# A nanobody against FliW, edit by edit

An aspartate, the last of three in a row on one loop, was the landmark of the binding site on the flagellar assembly factor FliW from Actinomycetes. Beside this acidic loop lay a largely hydrophobic patch of strands and loops. The binder was a nanobody (VHH) of 113 residues. All structures and binding effects described here were computed, and none was measured in an experiment.

Target sequence: MSLAPAHVHPVAPLPGLPEHLEFSLDGLDDDGILFALRSLADPAVRLFVVRPEAFFDGYAPGADADTREALALGEGDDPLLFVVVNPGAKGTPTTANLLAPVMVNPSTGAAAQVVLDGWPLRAPLG

Starting nanobody: DVQLQASGGGSVQAGGSLRLSCVASQNLDDFNVLGWYRQVPGSQRERVALIYEDIALYAGSVEGRFTISRDNAKNSIYLQMNNLKPEDSAVYYCRADSGRSYWGQGTQVTVSS

Here is the predicted structure of the unmutated complex.
């Protein structure tokens, strides 16, 4: 498993975060399960992400040609996948956004949030 | 120096419940992820539950039966274990991460048929 880069820079602003162009990608546990993606401009602006392969068998979306070009991925190179997680309301489980993973070039930190088709927006973690 | 003291283990029949507690020697806000792991002799420790702020993550084998929680006023982390199965028998360890991992001494849970 490739190591996650310490910093990521979206090639286009992440939805809802137009002023935030550089993020740290901070591991929150020593096993590499949960990360915080924090804006360098304002660290109070943050997303929580997980590596989806730890939770979802069969979830391995590839980058299409436009995404590969935008992230400067070489032929045969795979991006790292992260999915945004959110706490549920009290009494509901934490969910992951499988519809729009964040894809990261592990060599450069270039990142893009890619909207897919046929995956749930709020997949329960468990 | 950080210390974690786990307790609440014991013997229970299948279908029963136990609540594990883990008291930290300092404020829980000094840590990132807090969690519970378990280990059966001869196997690697496995993740049971993690908590960070409002995010809670569970192993699939315990989802819906176990609940991790924290009480900052008591510097304590809890694991409520319901509908226990013999497969849940293990030594349970609390863990706190803050640039490095700190572990409790473990508490034995034994579930009989």
């Amino acid at each position: 498993m490739s190591l996650a880069p310490a910093h990521v820079h979206p090639v286009a602003p992440l939805p809802g975060l137009p002023e935030h162009l550089e993020f740290s990608l901070d591991g929150l546990d020593d096993d590499g399960i949960l990360f915080a993606l924090r804006s360098l401009a304002d660290p109070a602006v943050r997303l929580f992400v997980v590596r989806p392969e730890a939770f979802f068998d069969g979830y391995a979306p590839g980058a299409d040609a436009d995404t590969r070009e935008a992230l400067a991925l070489g032929e045969g190179d795979d991006p790292l996948l992260f999915v945004v997680v959110n706490p549920g309301a009290k009494g509901t489980p934490t969910t992951a956004n499988l519809l729009a993973p964040v894809m990261v070039n592990p060599s450069t930190g270039a990142a893009a949030q890619v909207v897919l088709d046929g995956w749930p927006l709020r997949a329960p973690l468990g | 120096d950080v210390q974690l003291q786990a307790s609440g283990g014991g013997s229970v029949q299948a279908g029963g419940s136990l609540r594990l507690s883990c008291v930290a020697s300092q404020n829980l806000d000094d840590f990132n992820v807090l969690g519970w792991y378990r280990q059966v002799p001869g196997s690697q420790r496995e993740r049971v539950a993690l908590i960070y702020e409002d995010i809670a993550l569970y192993a699939g084998s315990v989802e819906g039966r176990f609940t991790i929680s924290r009480d900052n006023a008591k510097n304590s982390i809890y694991l409520q274990m319901n509908n226990l199965k013999p497969e849940d028998s293990a030594v349970y360890y609390c863990r706190a991460d803050s640039g490095r991992s700190y572990w409790g001494q473990g508490t034995q849970v034994t579930v009989s048929s």

Residues are numbered sequentially along each chain, without an antibody numbering scheme. Each step made one edit to the running best.

## Step 1: N32S

Judged against the starting design, N32S conferred greatly diminished predicted binding. Asn32, in the binder's CDR1, had rested against target Leu28, and the serine variant could not be placed reliably on FliW. The shorter side chain may have covered the leucine too poorly.

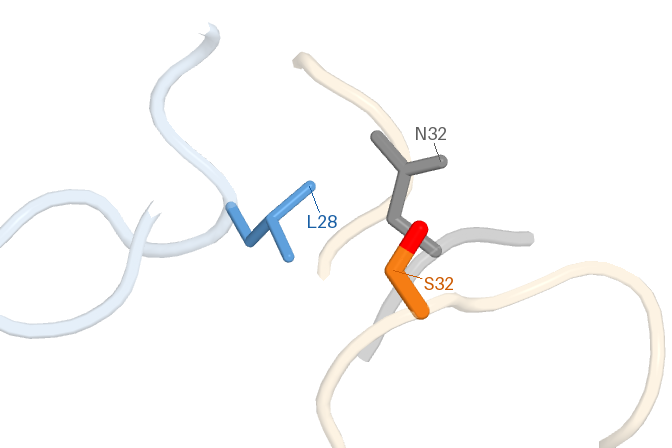
N32S near target Leu28, with the old side chain in gray, the new one in orange and the target in blue. Dashes in these pictures mark polar contacts in a single prediction; the text follows the consensus of the predictions, so the two can differ.

## Step 2: R95S

Had the binder taken on R95S, the expected result would have been a large loss of binding. Arg95 in CDR3 had formed a salt bridge with target Asp31, and no dependable complex emerged with serine. Serine has neither the charge nor the reach of arginine, which probably explained the loss.

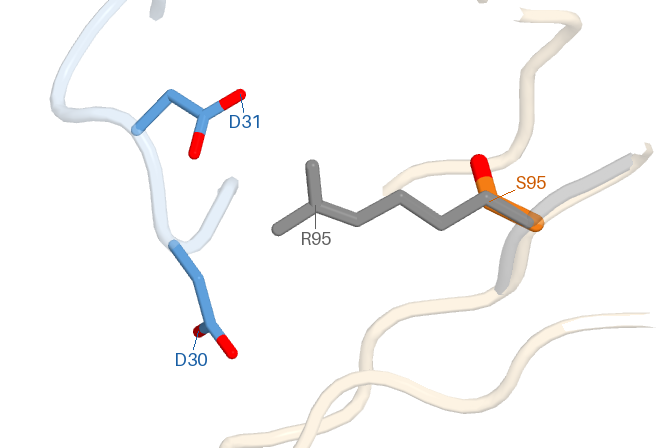
R95S laid onto the earlier design's pose, beside target Asp30 and Asp31.

## Step 3: D54P

The D54P variant was one to drop, predicted to bind far worse. Asp54 in CDR2 had lain against target Pro87, whereas the variant's position was uncertain. Proline restricts the backbone and removes an amide hydrogen, so it may have distorted the CDR2 turn.

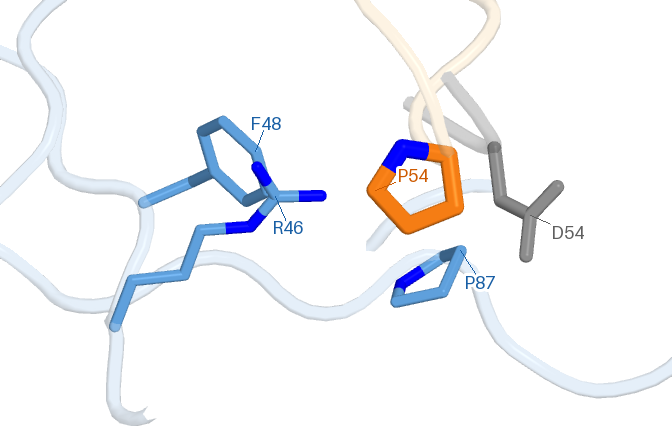
D54P with target Arg46, Phe48 and Pro87.

## Step 4: I55V

For I55V, computed binding showed a large loss relative to the running best. Ile55 in CDR2 had nestled among target Leu34, Phe48, Val85, Asn86, Pro87 and Thr94. The variant found no convincing binding mode, perhaps because valine, one carbon smaller, underfilled this mostly hydrophobic pocket.

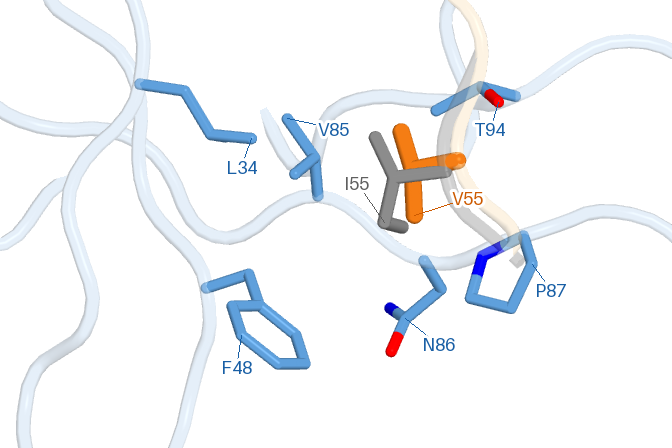
I55V laid onto the earlier design's pose, among target Leu34, Phe48, Val85 and Pro87.

## Step 5: I55L

With I55L, the modelled complex seemed more tightly bound. Leucine kept the contacts with target Leu34, Phe48, Val85, Pro87 and Thr94, though not with Asn86. Elsewhere, binder Leu50, Tyr52 and Asp54 drew away from target Ile33, Leu34 and Pro87, respectively.

The contacts alone therefore did not explain the gain. Leucine matches isoleucine in size but branches farther from the backbone, a shape that may have suited the pocket better. I55L was carried forward.

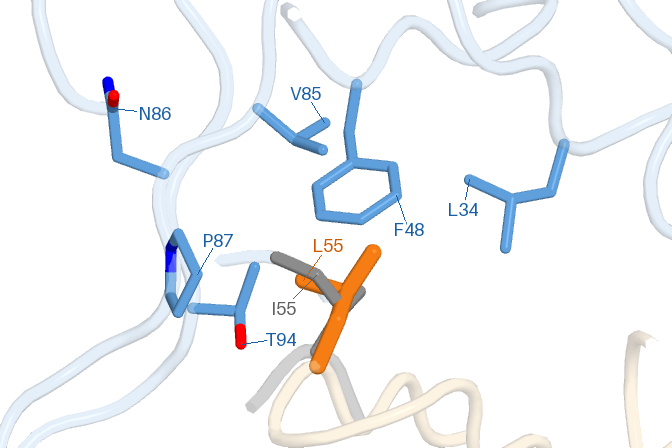
I55L among target Leu34, Phe48, Val85, Asn86, Pro87 and Thr94.

## Step 6: R95W

Against the new running best, R95W sharply diminished predicted binding. The edit removed the salt bridge from binder Arg95 to target Asp31 and left no trustworthy arrangement of the two chains. Both a small and a large neutral residue had now failed here, suggesting that bulk could not replace positive charge.

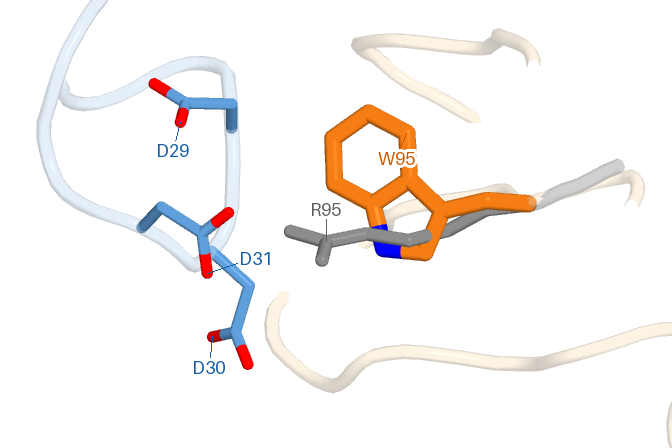
R95W laid onto the earlier design's pose, beside target Asp29, Asp30 and Asp31.

## Step 7: Y52H

Had the binder adopted Y52H, predicted binding would have stayed about the same. Histidine at this CDR2 position lay against target Leu28 and Phe48 as tyrosine had, although the backbone hydrogen bond between binder Val33 and target Leu28 was lost. Either flat ring apparently served on this surface. Tyr52 was retained.

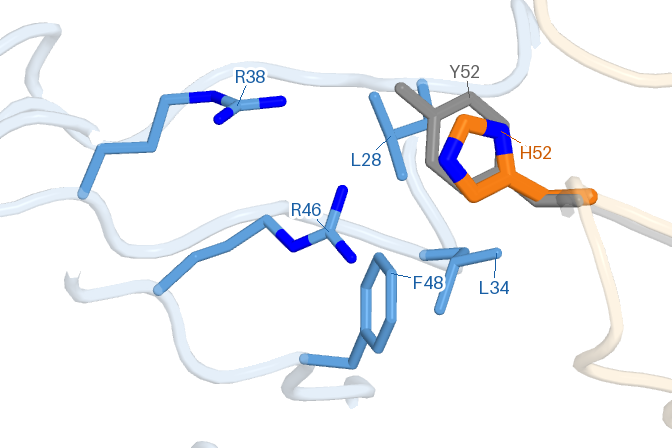
Y52H with target Leu28, Leu34, Arg38, Arg46 and Phe48.

## Step 8: L55F

The L55F variant was discarded, with far worse computed binding. Binder Leu55 had occupied the pocket around target Phe48 and Val85, but with phenylalanine the nanobody had no well-defined placement. The rigid ring was probably too large. Together with the valine result, this pointed to a narrow size window.

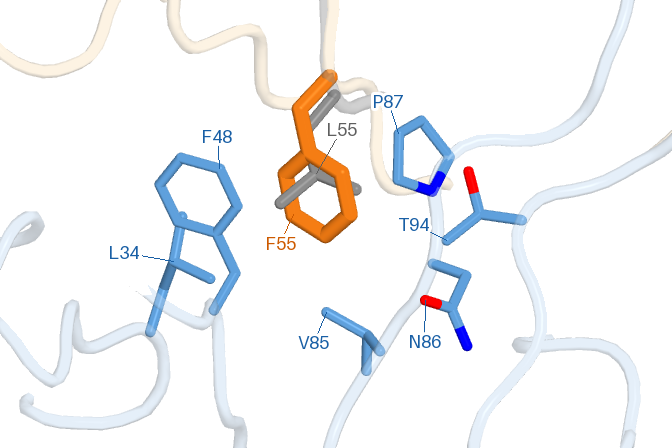
L55F among target Leu34, Phe48, Val85, Pro87 and Thr94.

## Step 9: L57E

When binding was modelled for L57E, the result was a heavy loss relative to the running best. Leu57 in CDR2 had been in contact with target Leu34, Phe55 and Thr94, and the variant gave no reliable structure of the complex. Burying a carboxylate against such a nonpolar surface would cost it its water, a likely reason for the loss.

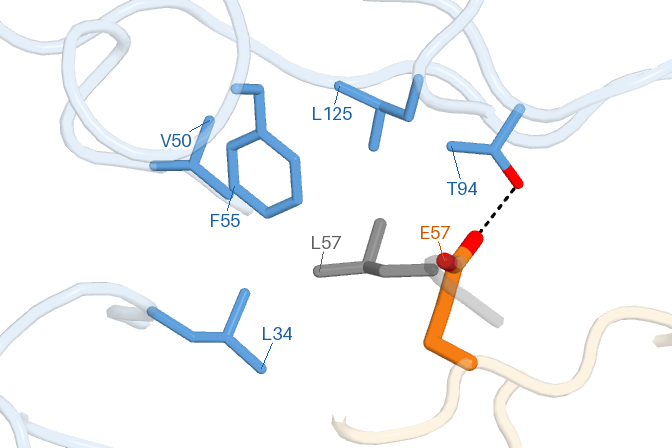
L57E with target Leu34, Val50, Phe55, Thr94 and Leu125.

## Step 10: G99Y

With G99Y, the predicted complex seemed much more loosely bound. Gly99 in CDR3 had only grazed target Asp30. Tyrosine made no lasting contact with FliW, and binder Asp97 lost its packing against target Asp29. The bulky ring may have unsettled CDR3 while adding nothing to the interface.

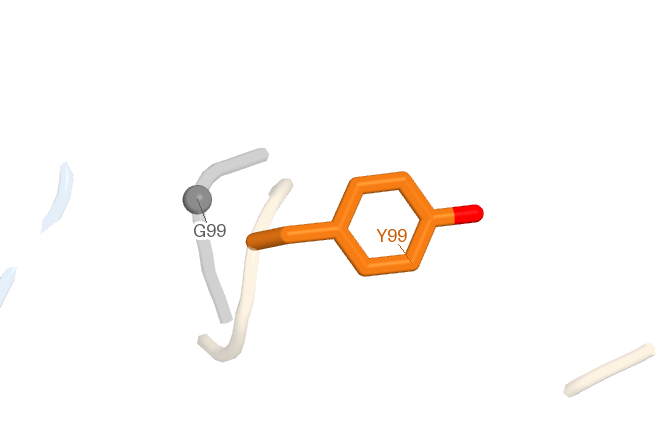
G99Y, with no target residue close enough to be drawn.

## Step 11: V33A

Judged against the running best, V33A conferred improved predicted binding. Val33 in CDR1 had touched target Leu28 and Asp29 and made a backbone-to-backbone hydrogen bond with Leu28. Alanine gave up the packing on Leu28 but kept the rest.

Meanwhile, binder Arg47, in the framework, gained a salt bridge with target Asp31, and binder Leu50 met target Asp29. The smaller side chain may have let the acidic loop settle closer. V33A was carried forward alongside I55L.

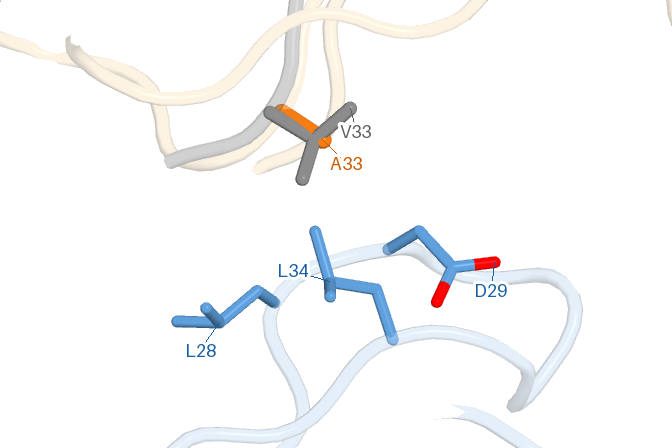
V33A with target Leu28, Asp29 and Leu34.

## Step 12: D97S

Taking on D97S would have cost the binder much of its predicted binding. Asp97 in CDR3 had sat against target Asp29 and Asp30, close to their like charges, while hydrogen bonding to the backbone of Asp30. Serine removed the apparent repulsion, yet the variant could not be positioned with confidence. The hydrogen bond and close fit probably outweighed the charge penalty.

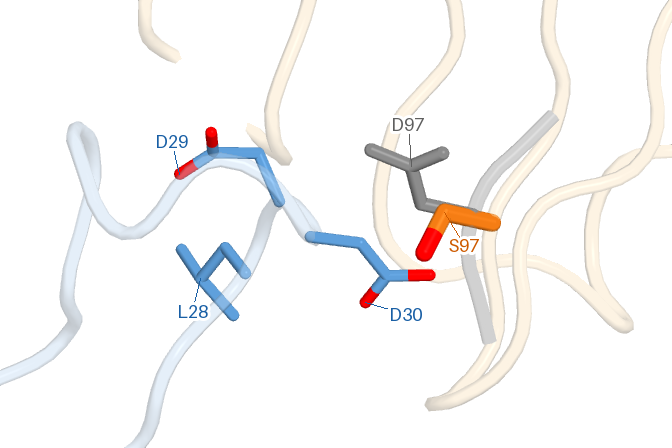
D97S laid onto the earlier design's pose, beside target Leu28, Asp29 and Asp30.

## Step 13: G99F

The G99F variant was dropped, being expected to bind far worse. In the running best, binder Gly99 now made a backbone hydrogen bond to target Asp30. Phenylalanine held no steady contact, and the backbone hydrogen bond from binder Arg100 to Asp30 also disappeared. As with tyrosine, a large ring seemed to disturb how CDR3 lay along the acidic loop.

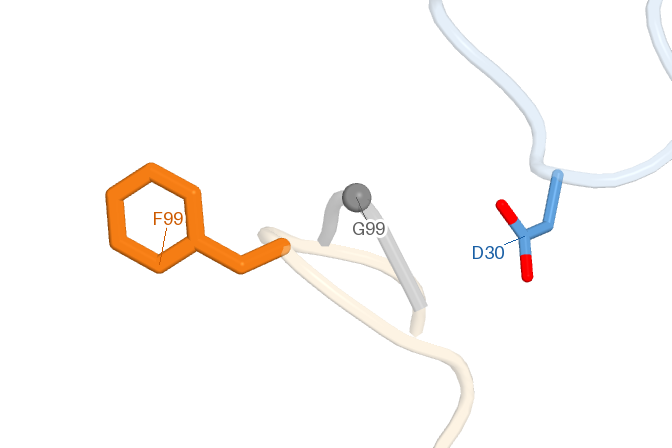
G99F near target Asp30.

## Step 14: N32F

Modelled binding for N32F fell far below that of the running best. Binder Asn32 had still leaned on target Leu28, and although phenylalanine often pairs well with leucine, no credible complex formed. Since serine had also failed, the position may have needed asparagine's particular size and polarity, which its contact with Leu28 did not fully explain.

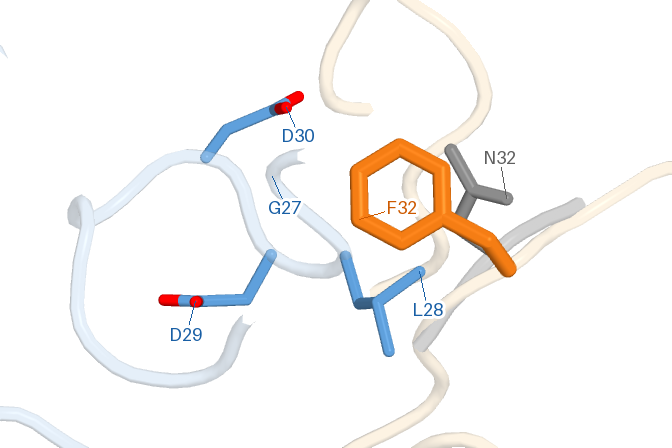
N32F laid onto the earlier design's pose, beside target Gly27, Leu28, Asp29 and Asp30.

## Step 15: D97K

With D97K, the computed complex appeared far more loosely bound. A positive residue facing target Asp29 and Asp30 looked complementary, but the variant's binding mode was unresolved. Lysine is long and cannot accept a hydrogen bond as aspartate does. As with D97S, the inference was that binder Asp97's fit to the target backbone mattered more than its charge.

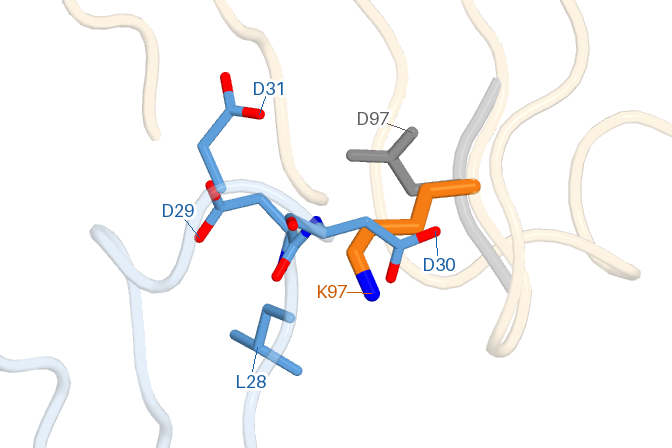
D97K laid onto the earlier design's pose, beside target Leu28, Asp29, Asp30 and Asp31.

## Step 16: S98K

Compared with the running best, S98K conferred essentially no change in predicted binding. Ser98 in CDR3 had just brushed target Asp30, and lysine found no stable partner. Binder Asp97 moved away from the like charge of Asp30, while binder Arg100 lost its backbone hydrogen bond to that residue. These changes may have been minor or may have cancelled. Ser98 stayed.

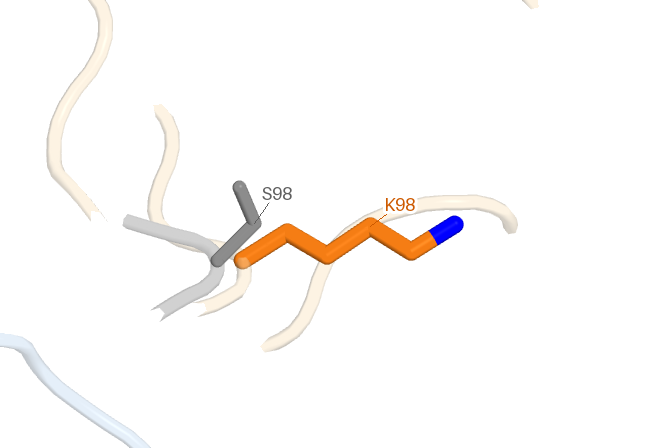
S98K, with no target residue near enough to be shown.

## Step 17: Y58E

When the binder took on Y58E, the result was an improvement in predicted binding. Tyr58 in CDR2 had made only glancing contact with target Phe55 and Gly126. Glu58 formed a backbone-to-backbone hydrogen bond with Gly126, the last residue of the target chain, as did the binder's framework Gly64. Binder Leu55 also reached target Asn86, and binder Leu57 reached target Val50. In exchange, binder Arg47 lost its salt bridge with Asp31, and binder Glu63 left Gly126.

Because the new hydrogen bonds used backbone atoms, the benefit may have come from removing the ring and making room for the target's tail, rather than from the added charge. Y58E was carried forward.

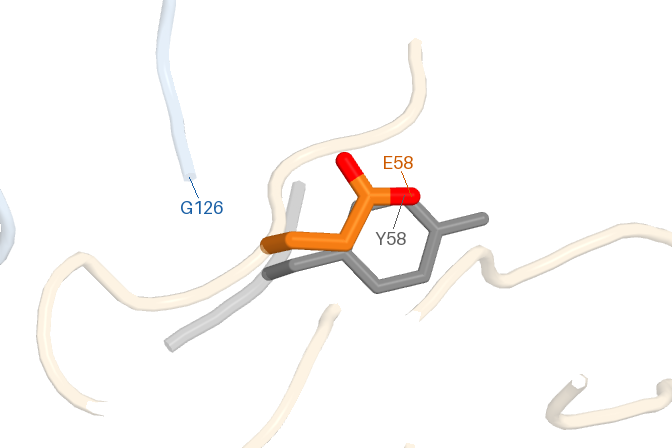
Y58E beside target Gly126.

## Step 18: G99T

The G99T variant brought no real gain or loss in predicted binding. Binder Gly99 had again been only lightly touching target Asp30, and threonine made no persistent contact. The salt bridge from binder Arg47 to target Asp31 returned without evident benefit. The earlier losses at position 99 thus probably reflected aromatic bulk rather than a strict need for glycine. Gly99 was kept.

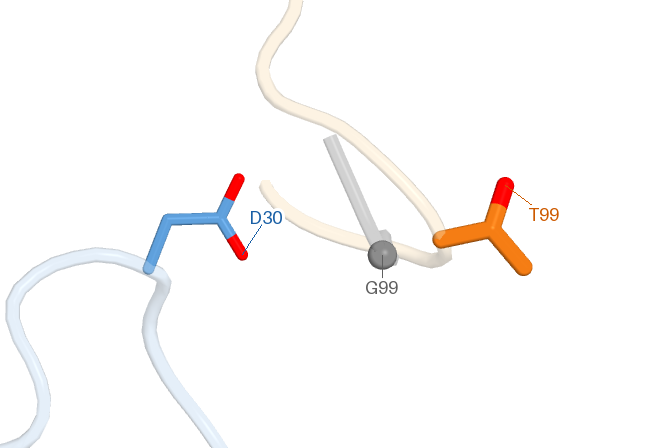
G99T near target Asp30.

## The final design: V33A/I55L/Y58E

The overall best design was V33A/I55L/Y58E. It was predicted to bind far better than the starting nanobody, and its interface was modelled with confidence.

Final sequence: DVQLQASGGGSVQAGGSLRLSCVASQNLDDFNALGWYRQVPGSQRERVALIYEDLALEAGSVEGRFTISRDNAKNSIYLQMNNLKPEDSAVYYCRADSGRSYWGQGTQVTVSS

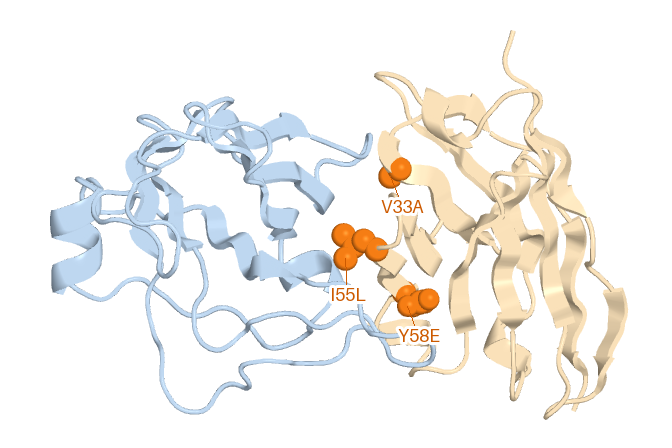
The whole final complex, with FliW in pale blue, the nanobody in pale orange and the V33A/I55L/Y58E side chains as orange spheres.

## What FliW wanted from a binder

On the hydrophobic patch, the predictions favored closely fitted nonpolar side chains in CDR2. Leucine was the best residue tried at binder position 55, in the pocket around target Phe48, Val85 and Pro87. Binder Leu57 covered target Leu34, Val50, Phe55 and Leu125, while position 52 accepted either tyrosine or histidine. Glutamate was preferred to tyrosine at position 58, where the backbone paired with the target's tail.

Along the acidic loop, the predictions favored specific geometry: binder Arg95 paired with target Asp31, binder Asp97 bonded to the backbone of target Asp30, and binder Asn32 and a small Ala33 lay beside target Leu28. Adding lysine near this loop gave nothing at position 98 and a large predicted loss at 97.

The models argued against replacing binder Asn32, Arg95 or Asp97 with any residue tried, and against proline at 54, a smaller or aromatic side chain at 55, a negative charge at 57 and a large ring at 99.